Student: What are we starting with?

The target, a Vibrio recombinase family protein: MKYGFAVRDNDYDMQIKAIKEYQCDQIEETGSLIQLSGQLQPGDVVVCWRVDKLANTVAEMQGVLDAIHQAGAAVILLQEKLNSATDSQQLLDQVVAMTAKIECR

The starting minibinder: QLRALRARAIRLFRRARRARRRIRRRLFGEEEEEEEEEEEEEEEFAEEIESLDERTLRFLVRVLRYIYERLLRIYRRAAAAQ

In silico complex, binder last:
Amino acid sequence: MKYGFAVRDNDYDMQIKAIKEYQCDQIEETGSLIQLSGQLQPGDVVVCWRVDKLANTVAEMQGVLDAIHQAGAAVILLQEKLNSATDSQQLLDQVVAMTAKIECR
Amino acid sequence: QLRALRARAIRLFRRARRARRRIRRRLFGEEEEEEEEEEEEEEEFAEEIESLDERTLRFLVRVLRYIYERLLRIYRRAAAAQ
């Protein structure tokens, strides 16, 4: 199942347009990706317009990605052209780990 | 191509670290880190990114930019409150 995830911010229209163009089965606009991850099954996909919409911090983003991948699901970042199911999971994990150091207080 | 992406990543790393340091001083009164520690951190980062391919470097640059822009907003809000 393909879940389009969008947040209600100044980029809402762009997110919704891209998610609909990708033909997601559902659009999740309320709740959190952590909450959504609780219903994900192996083979499911979370589709997000841009990496910064996954979370407000890199630490939160790391937790979100971990939860999605632990459920056996994948993440697609449309603007970044990344798909964690095919070739991007190591890339995502590496970059998140590297940047978390900078964001740390 | 890779060289340009690496250079951009290093510039964003410096900017984000500077912004973080300014926030820490303003909001938490923390002492400024020594310049030598910052040079070591930057060299370690530069070493880490040398093995990254173009896709990874592009993604890294995007994440660093979002971190930097977020830190700037935090810093500016803190500055306006004083």

And where do they meet?

Tutor: The binder's three helices cover a hydrophobic patch, including target Leu91, Val95 and Met98, bordered by charged residues such as Glu80, Lys101 and Glu103. All structures and binding changes here are computed, not measured. Each trial mutates the baseline, the best binder so far.

Student: True or false: with p.Arg62Tyr + p.Arg70Tyr, the binder no longer binds as well as the baseline.

Tutor: True; predicted binding is far weaker. These helix 3 arginines form salt bridges with target Glu80 and Glu103. Neutral tyrosines cannot, which may be why no reliable complex emerges.

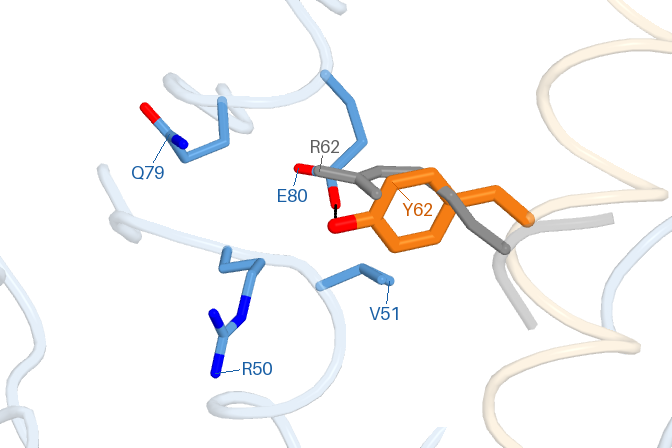
p.Arg62Tyr near target Arg50, Gln79 and Glu80, with the old side chain gray, the new orange and target residues blue. Dashes in these pictures mark polar contacts in a single prediction; some don't hold up in repeat predictions, and the text doesn't count them.

Student: What's p.Glu48Lys + p.Arg70Gln likely to do to binding?

Tutor: Likely diminish it greatly, leaving no dependable pose. Binder Glu48, in helix 2, pairs with target Lys101, which a lysine would probably repel. Glutamine also removes the charge facing target Glu103.

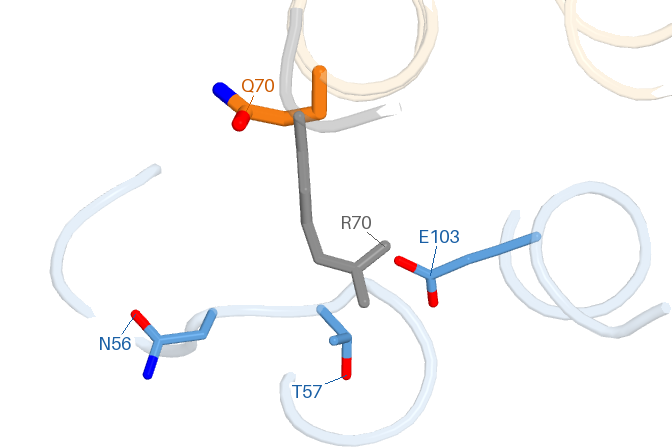
p.Arg70Gln near target Asn56, Thr57 and Glu103.

Student: How does p.Arg20Asp + p.Ala46Leu alter the interaction?

Tutor: The predicted interaction is enhanced, making this the baseline. In helix 1, Arg20 hydrogen-bonds to the target backbone at Lys101 and Ile102, whereas aspartate only grazes the target. Position 46, in helix 2, makes no lasting contact either way. However, binder Arg17 now meets target Ile102, and binder Glu44 pairs with target Lys101, so the benefit may be indirect.

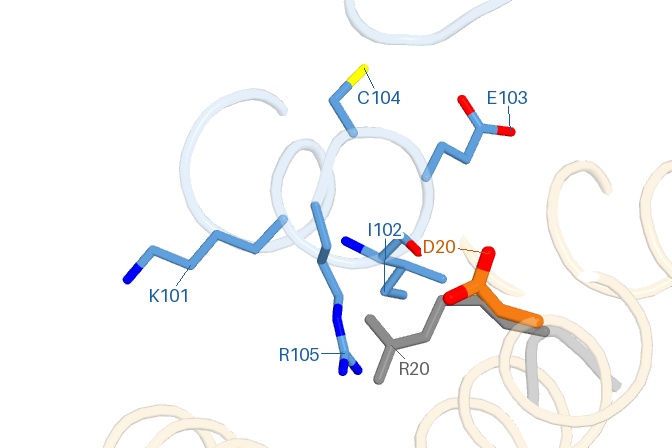
p.Arg20Asp beside target Lys101 through Arg105.

Student: After p.Glu48Ile + p.Leu60Tyr, is binding more or less avid?

Tutor: Far less, the model suggests, and placement becomes uncertain. In this baseline, binder Glu48 rests against target Met98, and Leu60, in helix 3, against target Val95. Tyrosine may be too bulky there, though isoleucine could share the blame.

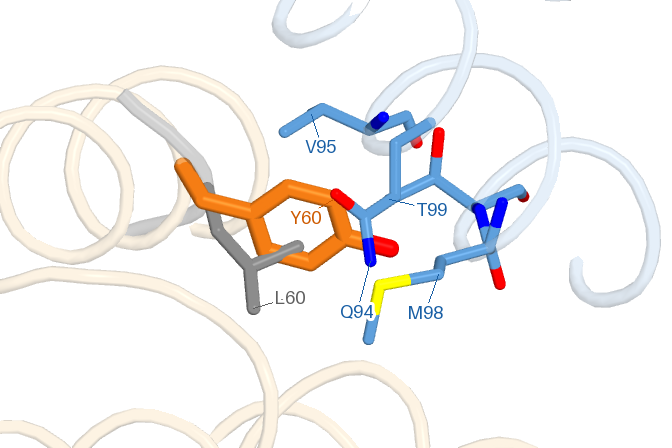
p.Leu60Tyr laid onto the earlier pose, near target Val95 and Met98.

Student: Describe the predicted consequence of p.Arg17Trp + p.Leu64Lys.

Tutor: Decline, and a steep one, with no credible pose. Binder Arg17 touches target Ile102, and Leu64, in helix 3, touches target Thr99. A large ring might crowd the first contact, while lysine could bury a charge at the second.

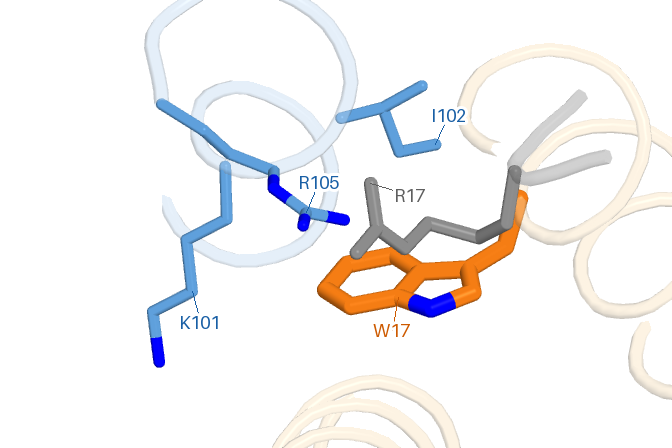
p.Arg17Trp laid onto the earlier pose, near target Lys101, Ile102 and Arg105.

Student: What happens to binding with p.Ala16Arg + p.Leu60Tyr?

Tutor: It likely drops sharply; the model cannot settle on a complex. Binder Ala16, in helix 1, sits against target Ile102, perhaps leaving no room for arginine. Tyr60 features in another large loss, suggesting that target Val95 prefers leucine, though tyrosine is never tried alone.

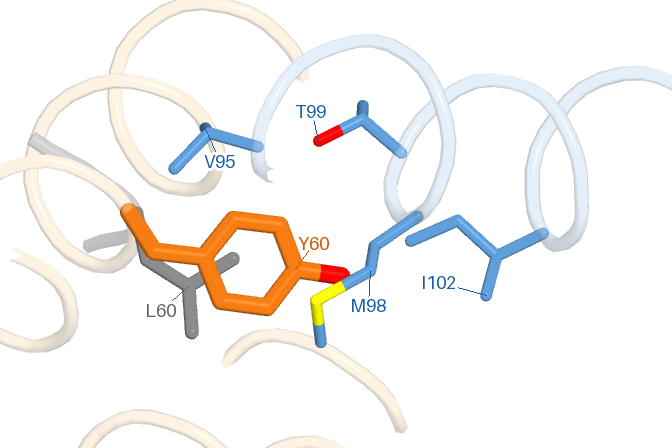
p.Leu60Tyr near target Val95, Met98 and Thr99.

Student: True or false: p.Ala7Arg + p.Leu46Ala binds less well than the baseline.

Tutor: True, it is predicted to bind less well. Neither position, in helices 1 and 2, holds a steady target contact before or after. Yet binder Glu44 loses its salt bridge to target Lys101. That bridge arrives and leaves with Leu46, hinting that leucine helps position helix 2.

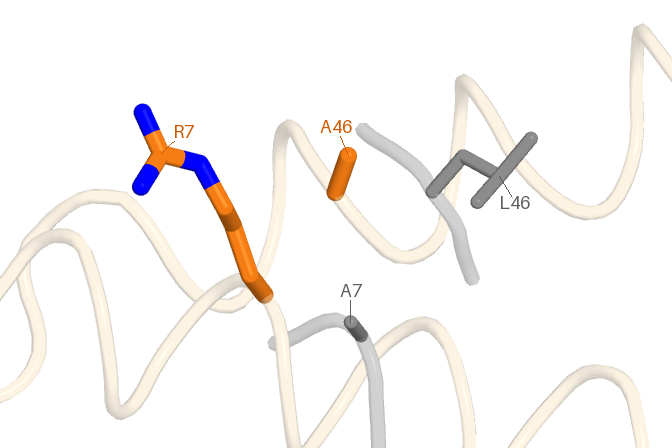
p.Ala7Arg + p.Leu46Ala, with no target residue close enough to draw.

Student: What's p.Val63Phe + p.Tyr66Arg likely to do?

Tutor: Likely enhance binding, and the baseline takes both helix 3 mutations. Val63 touches target Val95 and Thr99; phenylalanine also reaches Val51, Val58 and Met61, apparently filling a hydrophobic pocket. Arg66 gives up tyrosine's hydrogen bond to target Arg50 and sits near that like charge, but pairs with target Glu80, while binder Arg62 loses its own bridge there. The deeper packing plausibly outweighs these costs.

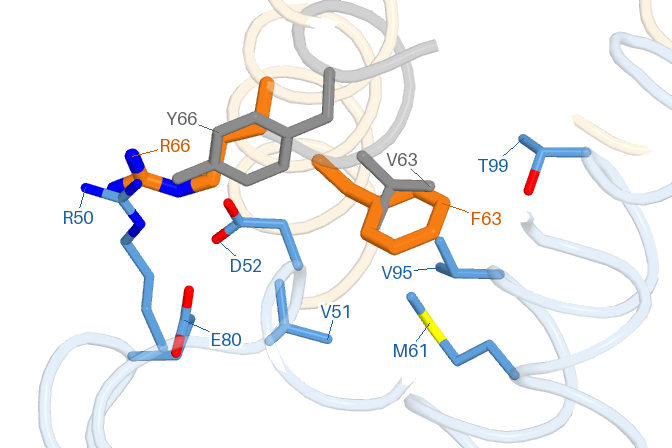
p.Val63Phe + p.Tyr66Arg among target Arg50, Val51, Met61, Glu80 and Val95.

Student: How does p.Phe59Leu + p.Leu60Arg alter the interaction?

Tutor: It is greatly diminished in the prediction, with no trustworthy pose. Binder Phe59, in helix 3, spans target Glu80, Leu82, Leu91, Leu92 and Val95. Leucine would probably cover less, and Arg60 would bring charge against the nonpolar target Val95.

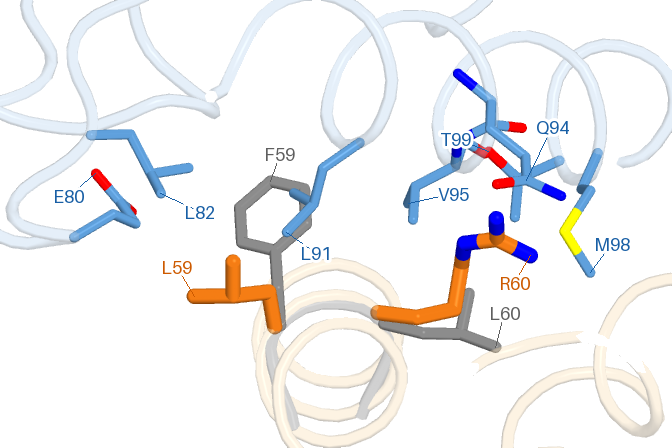
p.Phe59Leu + p.Leu60Arg laid onto the earlier pose, near target Leu82, Leu91 and Val95.

Student: After p.Phe13Tyr + p.Glu30Tyr + p.Glu41Ala, is binding more or less avid?

Tutor: Much more, the model suggests, so this becomes the baseline. Position 13, in helix 1, still touches target Ile102; position 41, in helix 2, still touches target Lys101; and loop position 30 still has no steady partner. Elsewhere, binder Asp20 gains contact with target Glu103 and a hydrogen bond to the Cys104 backbone, while binder Arg24 also meets Cys104. Those additions may help, but no single mutation can be credited.

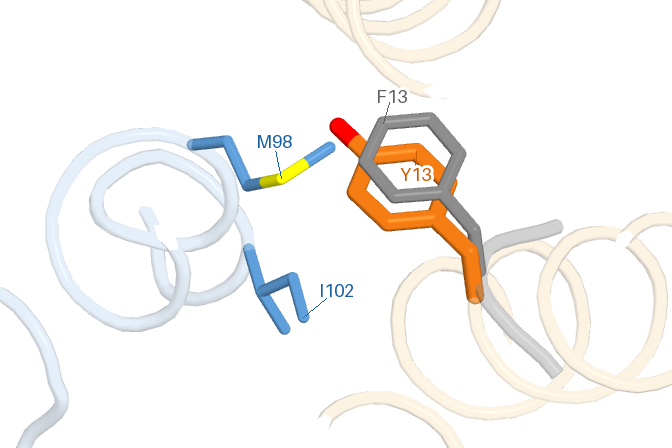
p.Phe13Tyr near target Met98 and Ile102.

Student: What is predicted for p.Phe45Lys + p.Glu48Asn?

Tutor: Decline, a large one. Both original helix 2 residues lie against target Met98, and neither replacement keeps a steady contact. The binder shifts, and its Ala16 and Arg17 leave target Ile102. Methionine presumably favors nonpolar cover, which lysine and asparagine supply poorly.

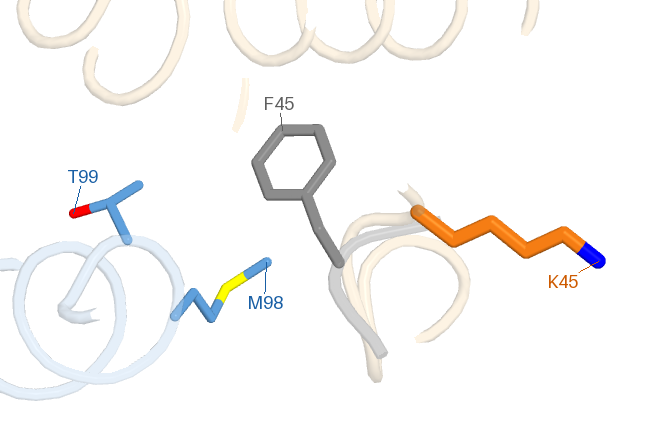
p.Phe45Lys near target Met98 and Thr99.

Student: What happens to binding with p.Arg55Glu + p.Ile74Arg?

Tutor: It likely goes down. In helix 3, Glu55 keeps contact with target Leu91 but loses arginine's salt bridge to Asp87 and hydrogen bond to Ser88. Arg74, replacing an isoleucine without steady contacts, bonds to target Glu103 and the Asn56 backbone. That apparently cannot compensate, especially as binder Asp20 and Arg24 release target Cys104.

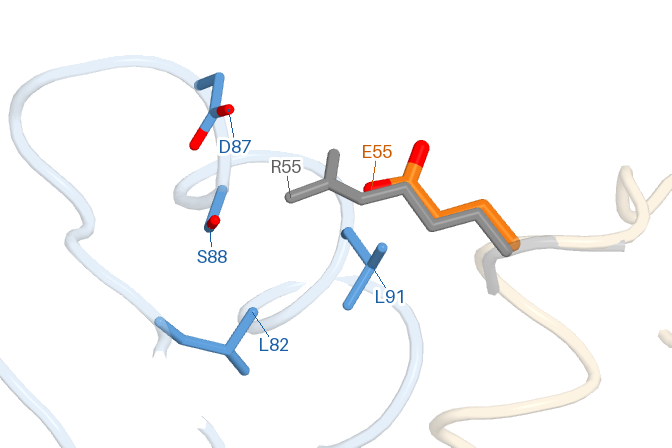
p.Arg55Glu near target Asp87, Ser88 and Leu91.

Student: True or false: p.Phe45Leu + p.Ile67Leu binds less well than the baseline.

Tutor: True, far less well by prediction. Leu45 still touches target Met98, and Leu67, in helix 3, keeps target Val58 and adds Ile102. But binder Arg17 loses target Ile102, and the Cys104 contacts vanish. Side-chain shape may matter even when hydrophobicity is preserved.

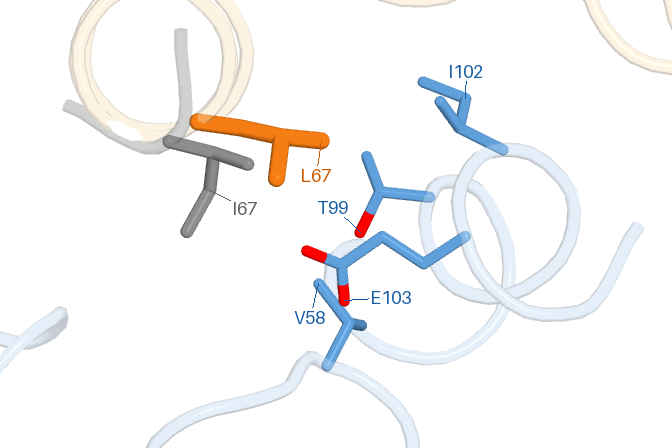
p.Ile67Leu near target Val58, Thr99 and Ile102.

Student: What's p.Arg58Glu + p.Leu71Tyr likely to do?

Tutor: Likely diminish binding greatly. Both are in helix 3, where position 58 has no steady contact either way. Tyr71 keeps leucine's contact with target Glu103, adds a hydrogen bond to it and reaches Ile102. Meanwhile, binder Arg17 and Asp20 lose their hold on target Ile102 through Cys104, so the ring may displace helix 1.

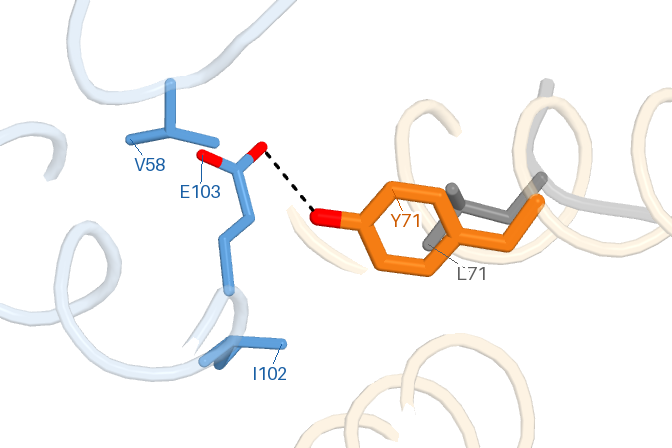
p.Leu71Tyr near target Val58, Ile102 and Glu103.

Student: How does p.Tyr13Phe + p.Phe45Leu + p.Ile74Arg alter the interaction?

Tutor: The modelled interaction is greatly diminished, with no convincing placement. Binder Tyr13, against target Ile102, loses its hydroxyl; Phe45, against target Met98, loses its ring; and position 74 gains a charge. Leu45 and Arg74 each appear in another weaker variant, so we cannot single out the hydroxyl.

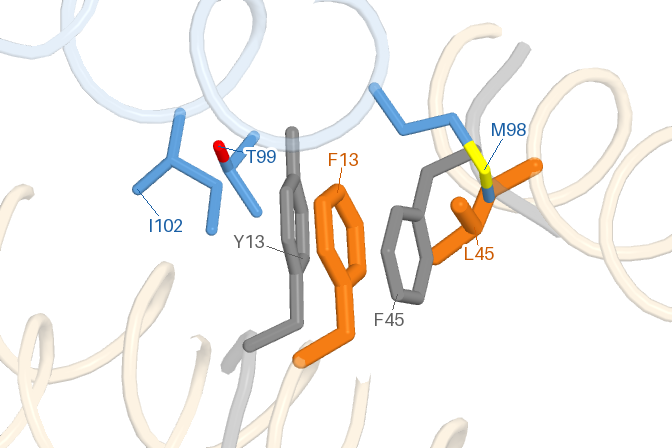
p.Tyr13Phe + p.Phe45Leu near target Met98, Thr99 and Ile102.

Student: After p.Thr56Asn + p.Arg62Lys + p.Arg70Gln, is binding more or less avid?

Tutor: Far less, by prediction. Along helix 3, Asn56 preserves threonine's contact with target Leu91, but Lys62 loses arginine's contacts with target Glu80 and the Gln79 backbone. Arg70 bonds to the target backbone at Asp52, Ala55 and Asn56 and pairs with Glu103; glutamine retains only the Asn56 bond. Arginine's reach and multiple hydrogen-bond donors seem hard to replace.

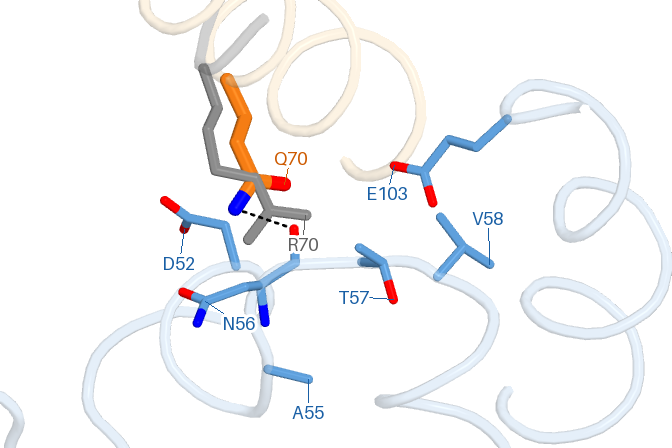
p.Arg70Gln near target Asp52, Ala55, Asn56 and Glu103.

Student: Which design comes out best?

Tutor: The one carrying p.Phe13Tyr + p.Arg20Asp + p.Glu30Tyr + p.Glu41Ala + p.Ala46Leu + p.Val63Phe + p.Tyr66Arg. It has a confidently modelled interface and far better predicted binding than the start.

Its sequence: QLRALRARAIRLYRRARRADRRIRRRLFGYEEEEEEEEEEAEEEFLEEIESLDERTLRFLVRFLRRIYERLLRIYRRAAAAQ

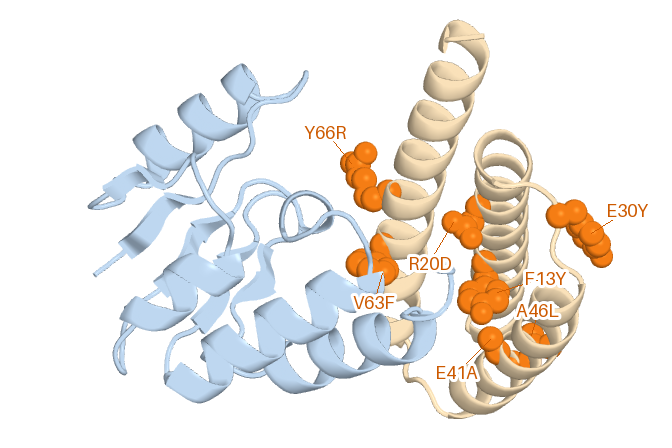
The final complex, with the target pale blue, the binder pale orange and changed side chains as orange spheres.

Student: So what does this target want?

Tutor: The predictions favor a hydrophobic center: binder Phe59 and Phe63 in the patch around target Val95, Leu60 and Leu64 alongside, and Phe45 over target Met98. Around it, they favor binder Arg55 facing target Asp87, Arg62 by target Gln79 and Glu80, Arg70 linking the target's Asn56 loop to Glu103, and Glu44 paired with target Lys101. Helix 1 does best lying along target Ile102 through Cys104.

Since the mutations come in groups, individual preferences remain inferences. Still, the predictions argue against putting charge in the center, shrinking its phenylalanines, adding bulk at binder position 60, replacing those arginines, or gaining a local contact at the expense of helix 1's hold.